# Fitting a minibinder to a death domain protein

How do we cover a greasy patch of protein while satisfying the charges around it? That is the problem posed by our target, Fas (tnfrsf6)-associated via death domain, from Acanthomorphata. Its helices present phenylalanines and leucines beside aspartates and a lysine, groups that give up water reluctantly.

Here is the target: MSADPFKQKLLQVSNQLTESQLKDLTFLCGFIGKARLEKITQGYELFEVLIERKKIQHDDAVFLSDLLTQVGRSDLSDLFTTGNLGPTGGPNDPRDAEGVNINLAAEVIAEHLGRNWRKLARKLGLSEVKIKNIERRGQQMDLEEVAMEVVREWRSTRRGEAKAEHLLVALRACEMNLTAEKVEERLREASEQ

And here is our 63-residue starting binder: PPFNFDDDSEETLYRKYRLAWRALQAVSGGDGDRDARRYYRRLLRVLRRELLRKYRERRRRSQ

The predicted pose of the binder on its target:
Amino acid sequence: MSADPFKQKLLQVSNQLTESQLKDLTFLCGFIGKARLEKITQGYELFEVLIERKKIQHDDAVFLSDLLTQVGRSDLSDLFTTGNLGPTGGPNDPRDAEGVNINLAAEVIAEHLGRNWRKLARKLGLSEVKIKNIERRGQQMDLEEVAMEVVREWRSTRRGEAKAEHLLVALRACEMNLTAEKVEERLREASEQ
Amino acid sequence: PPFNFDDDSEETLYRKYRLAWRALQAVSGGDGDRDARRYYRRLLRVLRRELLRKYRERRRRSQ
Repeated sequence: MSADPFKQKLLQVSNQLTESQLKDLTFLCGFIGKARLEKITQGYELFEVLIERKKIQHDDAVFLSDLLTQVGRSDLSDLFTTGNLGPTGGPNDPRDAEGVNINLAAEVIAEHLGRNWRKLARKLGLSEVKIKNIERRGQQMDLEEVAMEVVREWRSTRRGEAKAEHLLVALRACEMNLTAEKVEERLREASEQ
Repeated sequence: PPFNFDDDSEETLYRKYRLAWRALQAVSGGDGDRDARRYYRRLLRVLRRELLRKYRERRRRSQ
């Protein structure tokens, strides 16, 4: 083992994770396989698997940085954000205020949109090519997941300009007024916190 | 991967749902993260079903 500054940083993070936080990280990394995850007892062991699977490397640890933020360790996440490796709080970052609002709206849309997702996708301005791509990927998803994919593709198209209000306008243009009302209620509740 | 949520409280399931949802939003823009996106989608599907089951259980007991 070399005295690699990146691996030393990973060890530092590993030593500061609580058991509960490691459990949450392992849960979020289930895509790497149950057999490998069942033997993990330290964060460093998880991080080595992430390196092997090319999810992180010395100049791109955004995947891990985002997970650390999710489990409540933004202090550890900051160890990987020196320089411009991926801005925290960018327009598509789920942690900024508008990103939070879009995520809340998407949850409501996923619950209520159902079969009418193509109508919403068109009103959001997605091209027919993108809609066909969502249909193809959606063969392995239920309708709630398809709705989440529609919102994700729309956000990607808008880059920094996506706002929850745009979703509301599109819902009303689709005559999905009950869903729009539920989104407004959810956003109002969140702003009163 | 098999999901076993039998021992999880409703609060724990909701916490896991929020974690998986946020993780999906963070990674969904990368082509190299298809395995993670697929995992999070499946996880959210299962968690939503379990949360509904717990909600129905709680409502029944509160009658």

Every structure, and the effect of every change, is inferred from computational prediction rather than measured. The binder lays two helices over the target's F27, L28, F31 and F63. We compare each mutant with the reference, the best design so far.

## A23I, R42L and L43F

Per the model, these changes probably lower affinity. Binder A23 grazes the target's L28, L67 and Q70, and binder L43 rests on target F27. Both larger replacements lose those contacts in a different pose, perhaps through crowding. Position 42 has no steady partner either way. We keep the starting design.

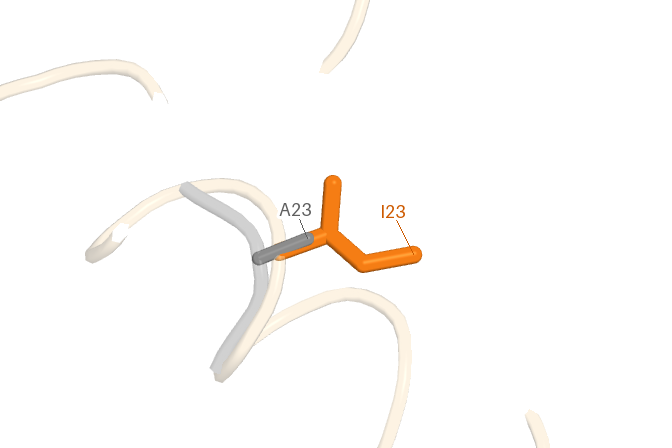
A23I, with the old binder overlaid on the new pose, the old side chain gray and the new orange; target residues, elsewhere blue, are too distant to draw. The close-ups each come from a single predicted structure, whose polar contacts are dashed; the text follows the consensus of the predictions, so the two can differ.

## R15H

Should the binder carry R15H, its predicted affinity rises. In the first helix, arginine's salt bridge to target D24 gives way to a histidine that hydrogen-bonds to D24 and lies against it. The compact ring may fit better, although the pose shifts and contacts with target R152 and E145 disappear. This mutant becomes the reference.

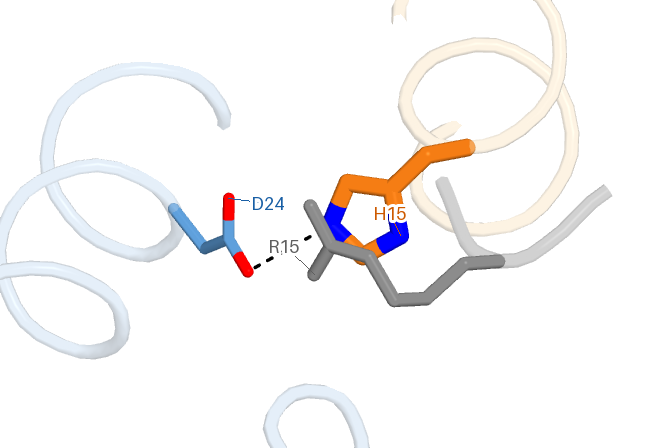
R15H beside target D24.

## F5G, A36L and L43I

Computed affinity decreases following these changes, so we drop them. Glycine loses a light touch on target F27, while binder L36 still meets target F31 and F63, and I43 still meets F27. Binder D35 also loses its salt bridge to target K55. We cannot assign the cost to one change.

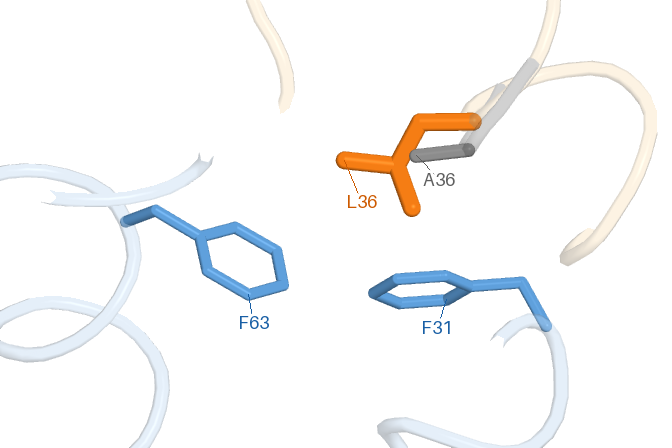
A36L with target F31 and F63.

## F5Y

With F5Y in place, modelled binding stays about level. Either ring only brushes target F27 from the binder's opening loop, so the added hydroxyl apparently has little to offer. We keep phenylalanine.

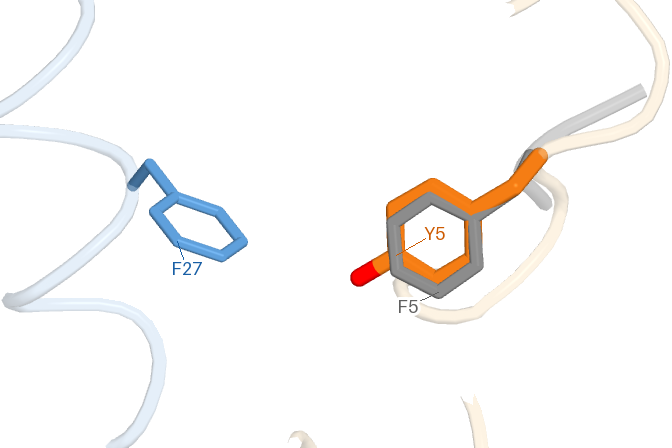
F5Y near target F27.

## G29R

The prediction flags G29R as a possible affinity loss. At the end of the first helix, glycine has no steady partner, whereas arginine forms a salt bridge with target D66. That looks attractive, and the contacts don't explain the loss. The reference stands.

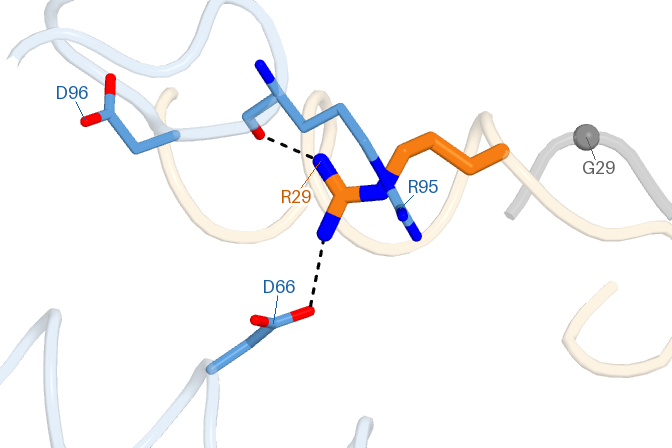
G29R with target D66, R95 and D96.

## Q25E, G29R and G30R

Modelled with the target, this mutant is seemingly a stronger binder. None of the original residues holds a steady contact. Now binder E25 grazes target N103, R29 has no lasting partner, and R30, in the connecting loop, lies against target V62 and pairs with D66.

Arginine suits such a spot, offering hydrocarbon to the valine and charge to the aspartate. That may explain the gain, but G30R is not isolated here. All three changes join H15 in the reference.

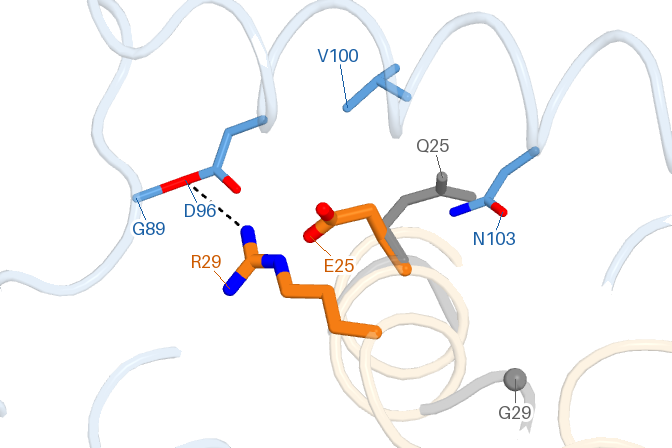
G29R and Q25E with target G89, D96, V100 and N103.

## Y14A

According to the model, Y14A probably leaves affinity much as it is. Neither residue at this first-helix position engages the target steadily, which may make the ring dispensable. The reference is unchanged.

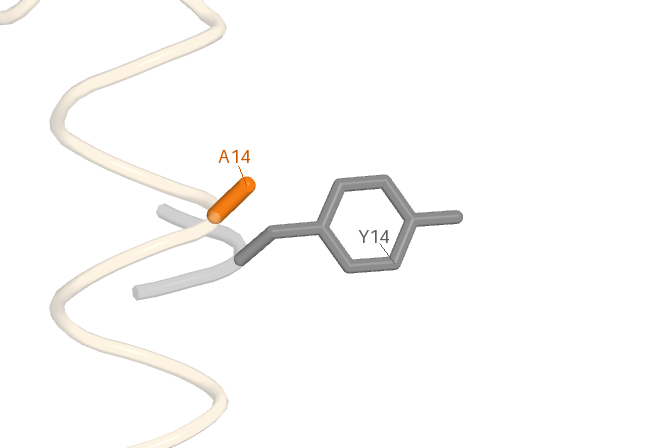
Y14A, with no target residue near enough to draw.

## D6E

If the binder carries D6E, we expect affinity to hold steady. Neither acid finds a target partner from the opening loop. Binder R48 approaches the like-charged target R186, without evident cost. We stay with aspartate.

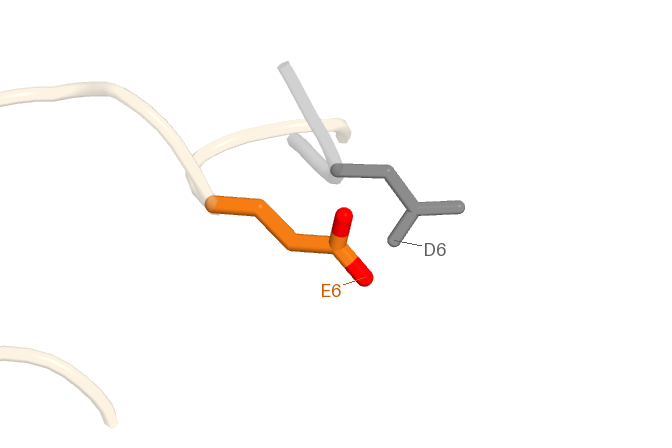
D6E, with no target residue in drawing range.

## E25F, R37W and L44Y

Predicted affinity is maintained after these changes. Where glutamate grazed target N103, binder F25 nestles among the target's N103, A106, M148, V151 and R152. Binder Y44 newly reaches target D142 and E145, while position 37 remains unengaged. But binder R30 lets go of target V62 and D66, so gains and losses may cancel. We leave this mutant behind.

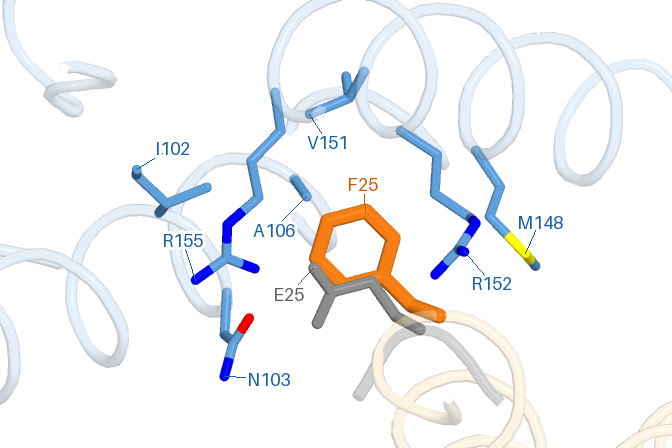
E25F among target residues including N103, A106, M148, V151 and R152.

## R48K

With R48K in place, computed binding stays roughly level. This second-helix change preserves the positive charge, and neither side chain contacts the target consistently. Arginine stays.

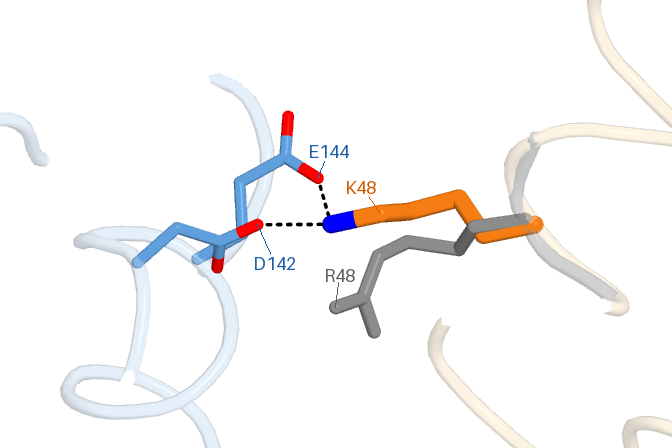
R48K with target D142 and E144.

## R30K, D31Y and R34L

The model flags a possible loss of affinity here. Lysine keeps arginine's contact with target V62 but not its salt bridge to D66. From previously unengaged positions, binder Y31 meets target R152 and R155, and L34 meets target M148. The new packing apparently fails to compensate, though the cause is not isolated. We keep the reference.

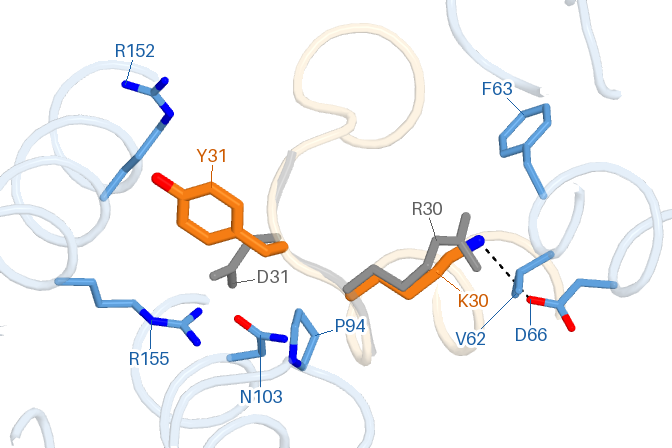
R30K and D31Y with target residues including V62, D66, R152 and R155.

## D35W, Y39H and R45K

In the modelled complex, this mutant seems a far weaker binder. Tryptophan lies against target F31, K55 and F63, but the salt bridges from binder D35 and D33 to K55 both vanish. Histidine still covers target G30 and F31, yet lacks tyrosine's hydrogen bond to the F27 backbone. Binder K45 gains only a glancing contact with target E144. Lost polar pairings plausibly drive the drop, and we discard all three changes.

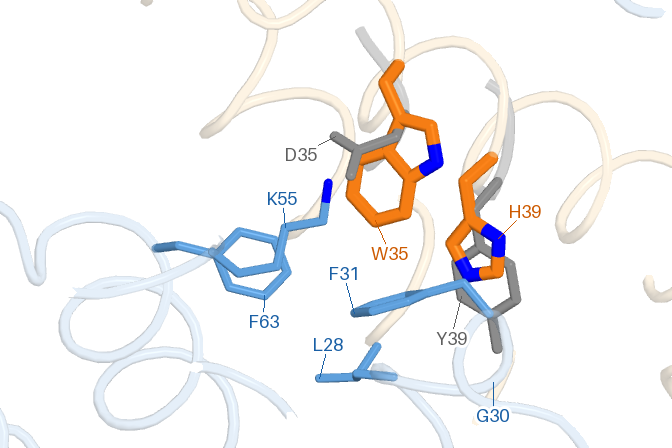
Y39H and D35W with target L28, G30, F31, K55 and F63.

## R37D

Per the model, R37D probably lowers affinity. It reverses a charge on the second helix, but neither residue has a steady target partner, so the contacts offer no explanation. We retain arginine.

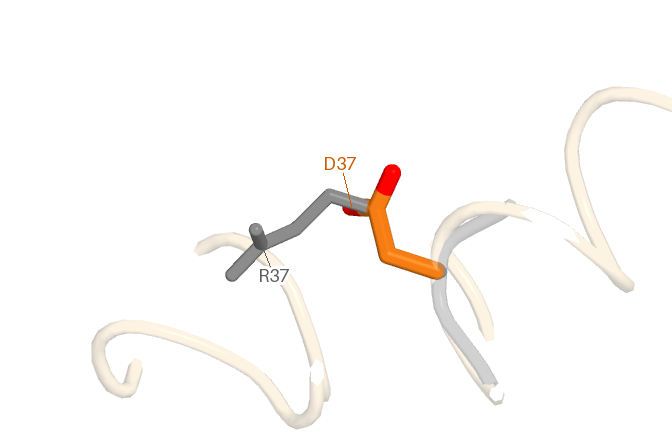
R37D, with no target residue close enough to show.

## D33E

Should the binder carry D33E, its affinity is expected to hold. The longer loop acid preserves the salt bridge to target K55, suggesting that charge matters more than length. Binder R30 meanwhile switches from target D66 to D60. The reference stands.

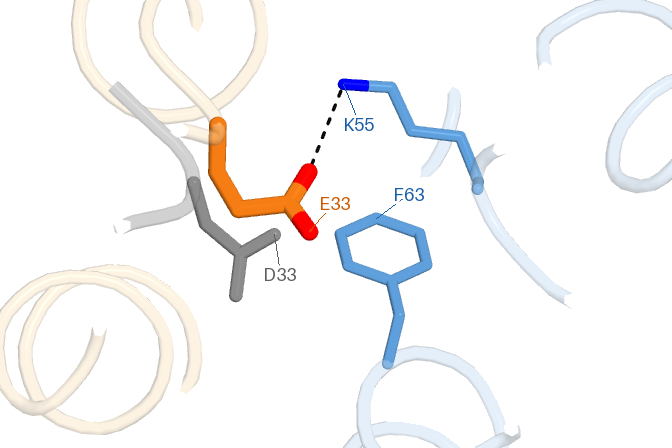
D33E with target K55 and F63.

## Y40H

Predicted affinity decreases sharply following Y40H. From the second helix, tyrosine rests on target L28 and hydrogen-bonds to its backbone. Histidine is shorter and may be unable to do both, but this mutant cannot be placed reliably, so its contacts are unknown. Tyrosine stays.

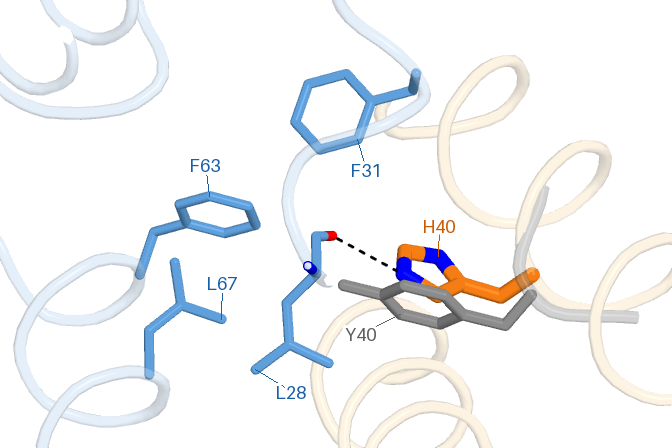
Y40H with target L28, F31, F63 and L67.

## K16F

With K16F in place, modelled binding falls. Both side chains lean on target F27 from the first helix. Binder R30 moves from target D66 to D60, but D33E tolerates that same switch, so the contacts leave this loss unexplained. We keep lysine.

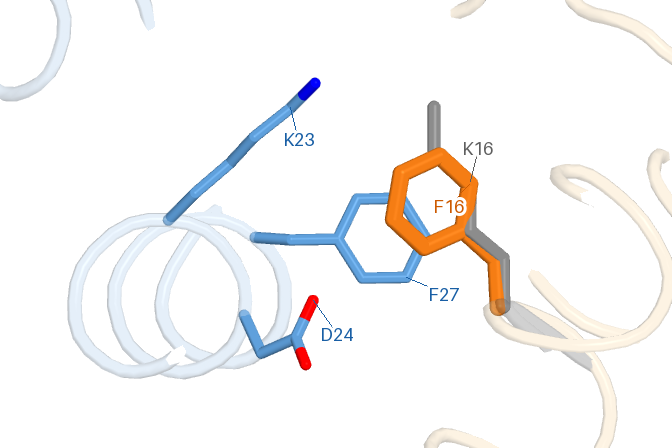
K16F with target K23, D24 and F27.

## D31T, D33T and R41E

These changes are flagged in the prediction as a possible affinity loss. Binder T33 gives up the salt bridge to target K55, E41 loses a faint contact with target E145, and position 31 stays unengaged. The binder sits differently, perhaps because an anchoring charge is gone or the new acid repels E145. None is carried forward.

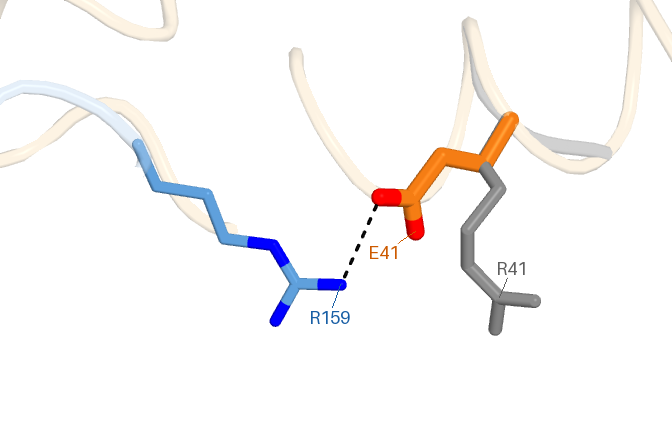
R41E with target R159.

## S28L, R29A and Y39F

Modelled against the target, this mutant appears to bind more weakly. Positions 28 and 29 lack steady contacts before and after. Phenylalanine still covers target G30 and F31 but has no hydroxyl for the F27 backbone, and binder A23 loses its backbone hydrogen bond to target Q70. The hydroxyl is a reasonable suspect, though three changes arrive together. The reference holds.

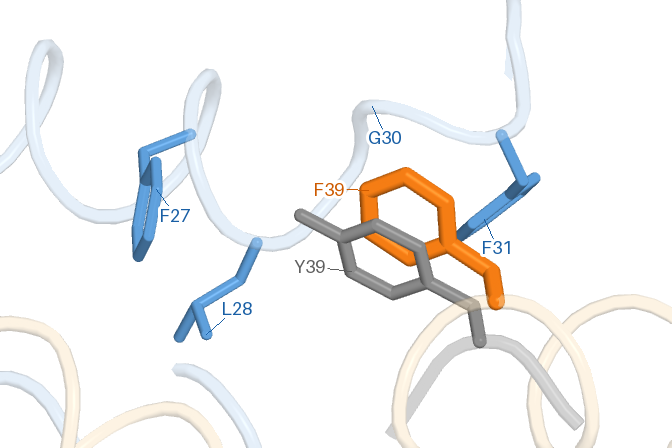
Y39F with target F27, L28, G30 and F31.

## What this target wants

Our best design carries R15H, Q25E, G29R and G30R. It is predicted to bind far better than the start, with a confidently modelled interface.

Its sequence is: PPFNFDDDSEETLYHKYRLAWRALEAVSRRDGDRDARRYYRRLLRVLRRELLRKYRERRRRSQ

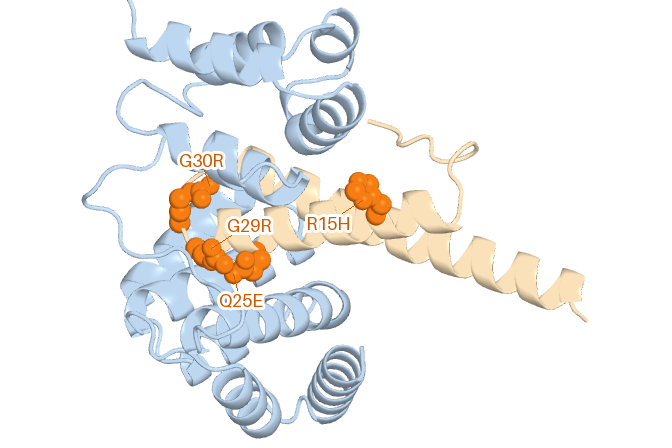
The final complex, with the target pale blue, the binder pale orange and side chains that differ from the start as orange spheres.

At the centre, the predictions favor modest nonpolar side chains: binder L19 on target L28, A36 on target F31 and F63, and L43, alongside K16, on target F27. They favor tyrosines at binder positions 39 and 40, which cover the patch while hydrogen-bonding to its backbone. The evidence is cleanest for Y40, where one change alone brings a large predicted loss.

Around the rim, they favor matched polar partners: binder H15 for target D24, acids at 33 and 35 for target K55, and arginine at 30, introduced together with E25 and R29, for target V62 and D66.

What should we avoid? The predictions disfavor histidine at binder position 40, phenylalanine at 16, aspartate at 37 and G29R on its own. They also disfavor the combinations that enlarge A23 or A36, replace Y39, or remove the acids facing target K55. Extra contacts alone do not ensure better predicted binding, so we cover the greasy patch while keeping its polar neighbours paired.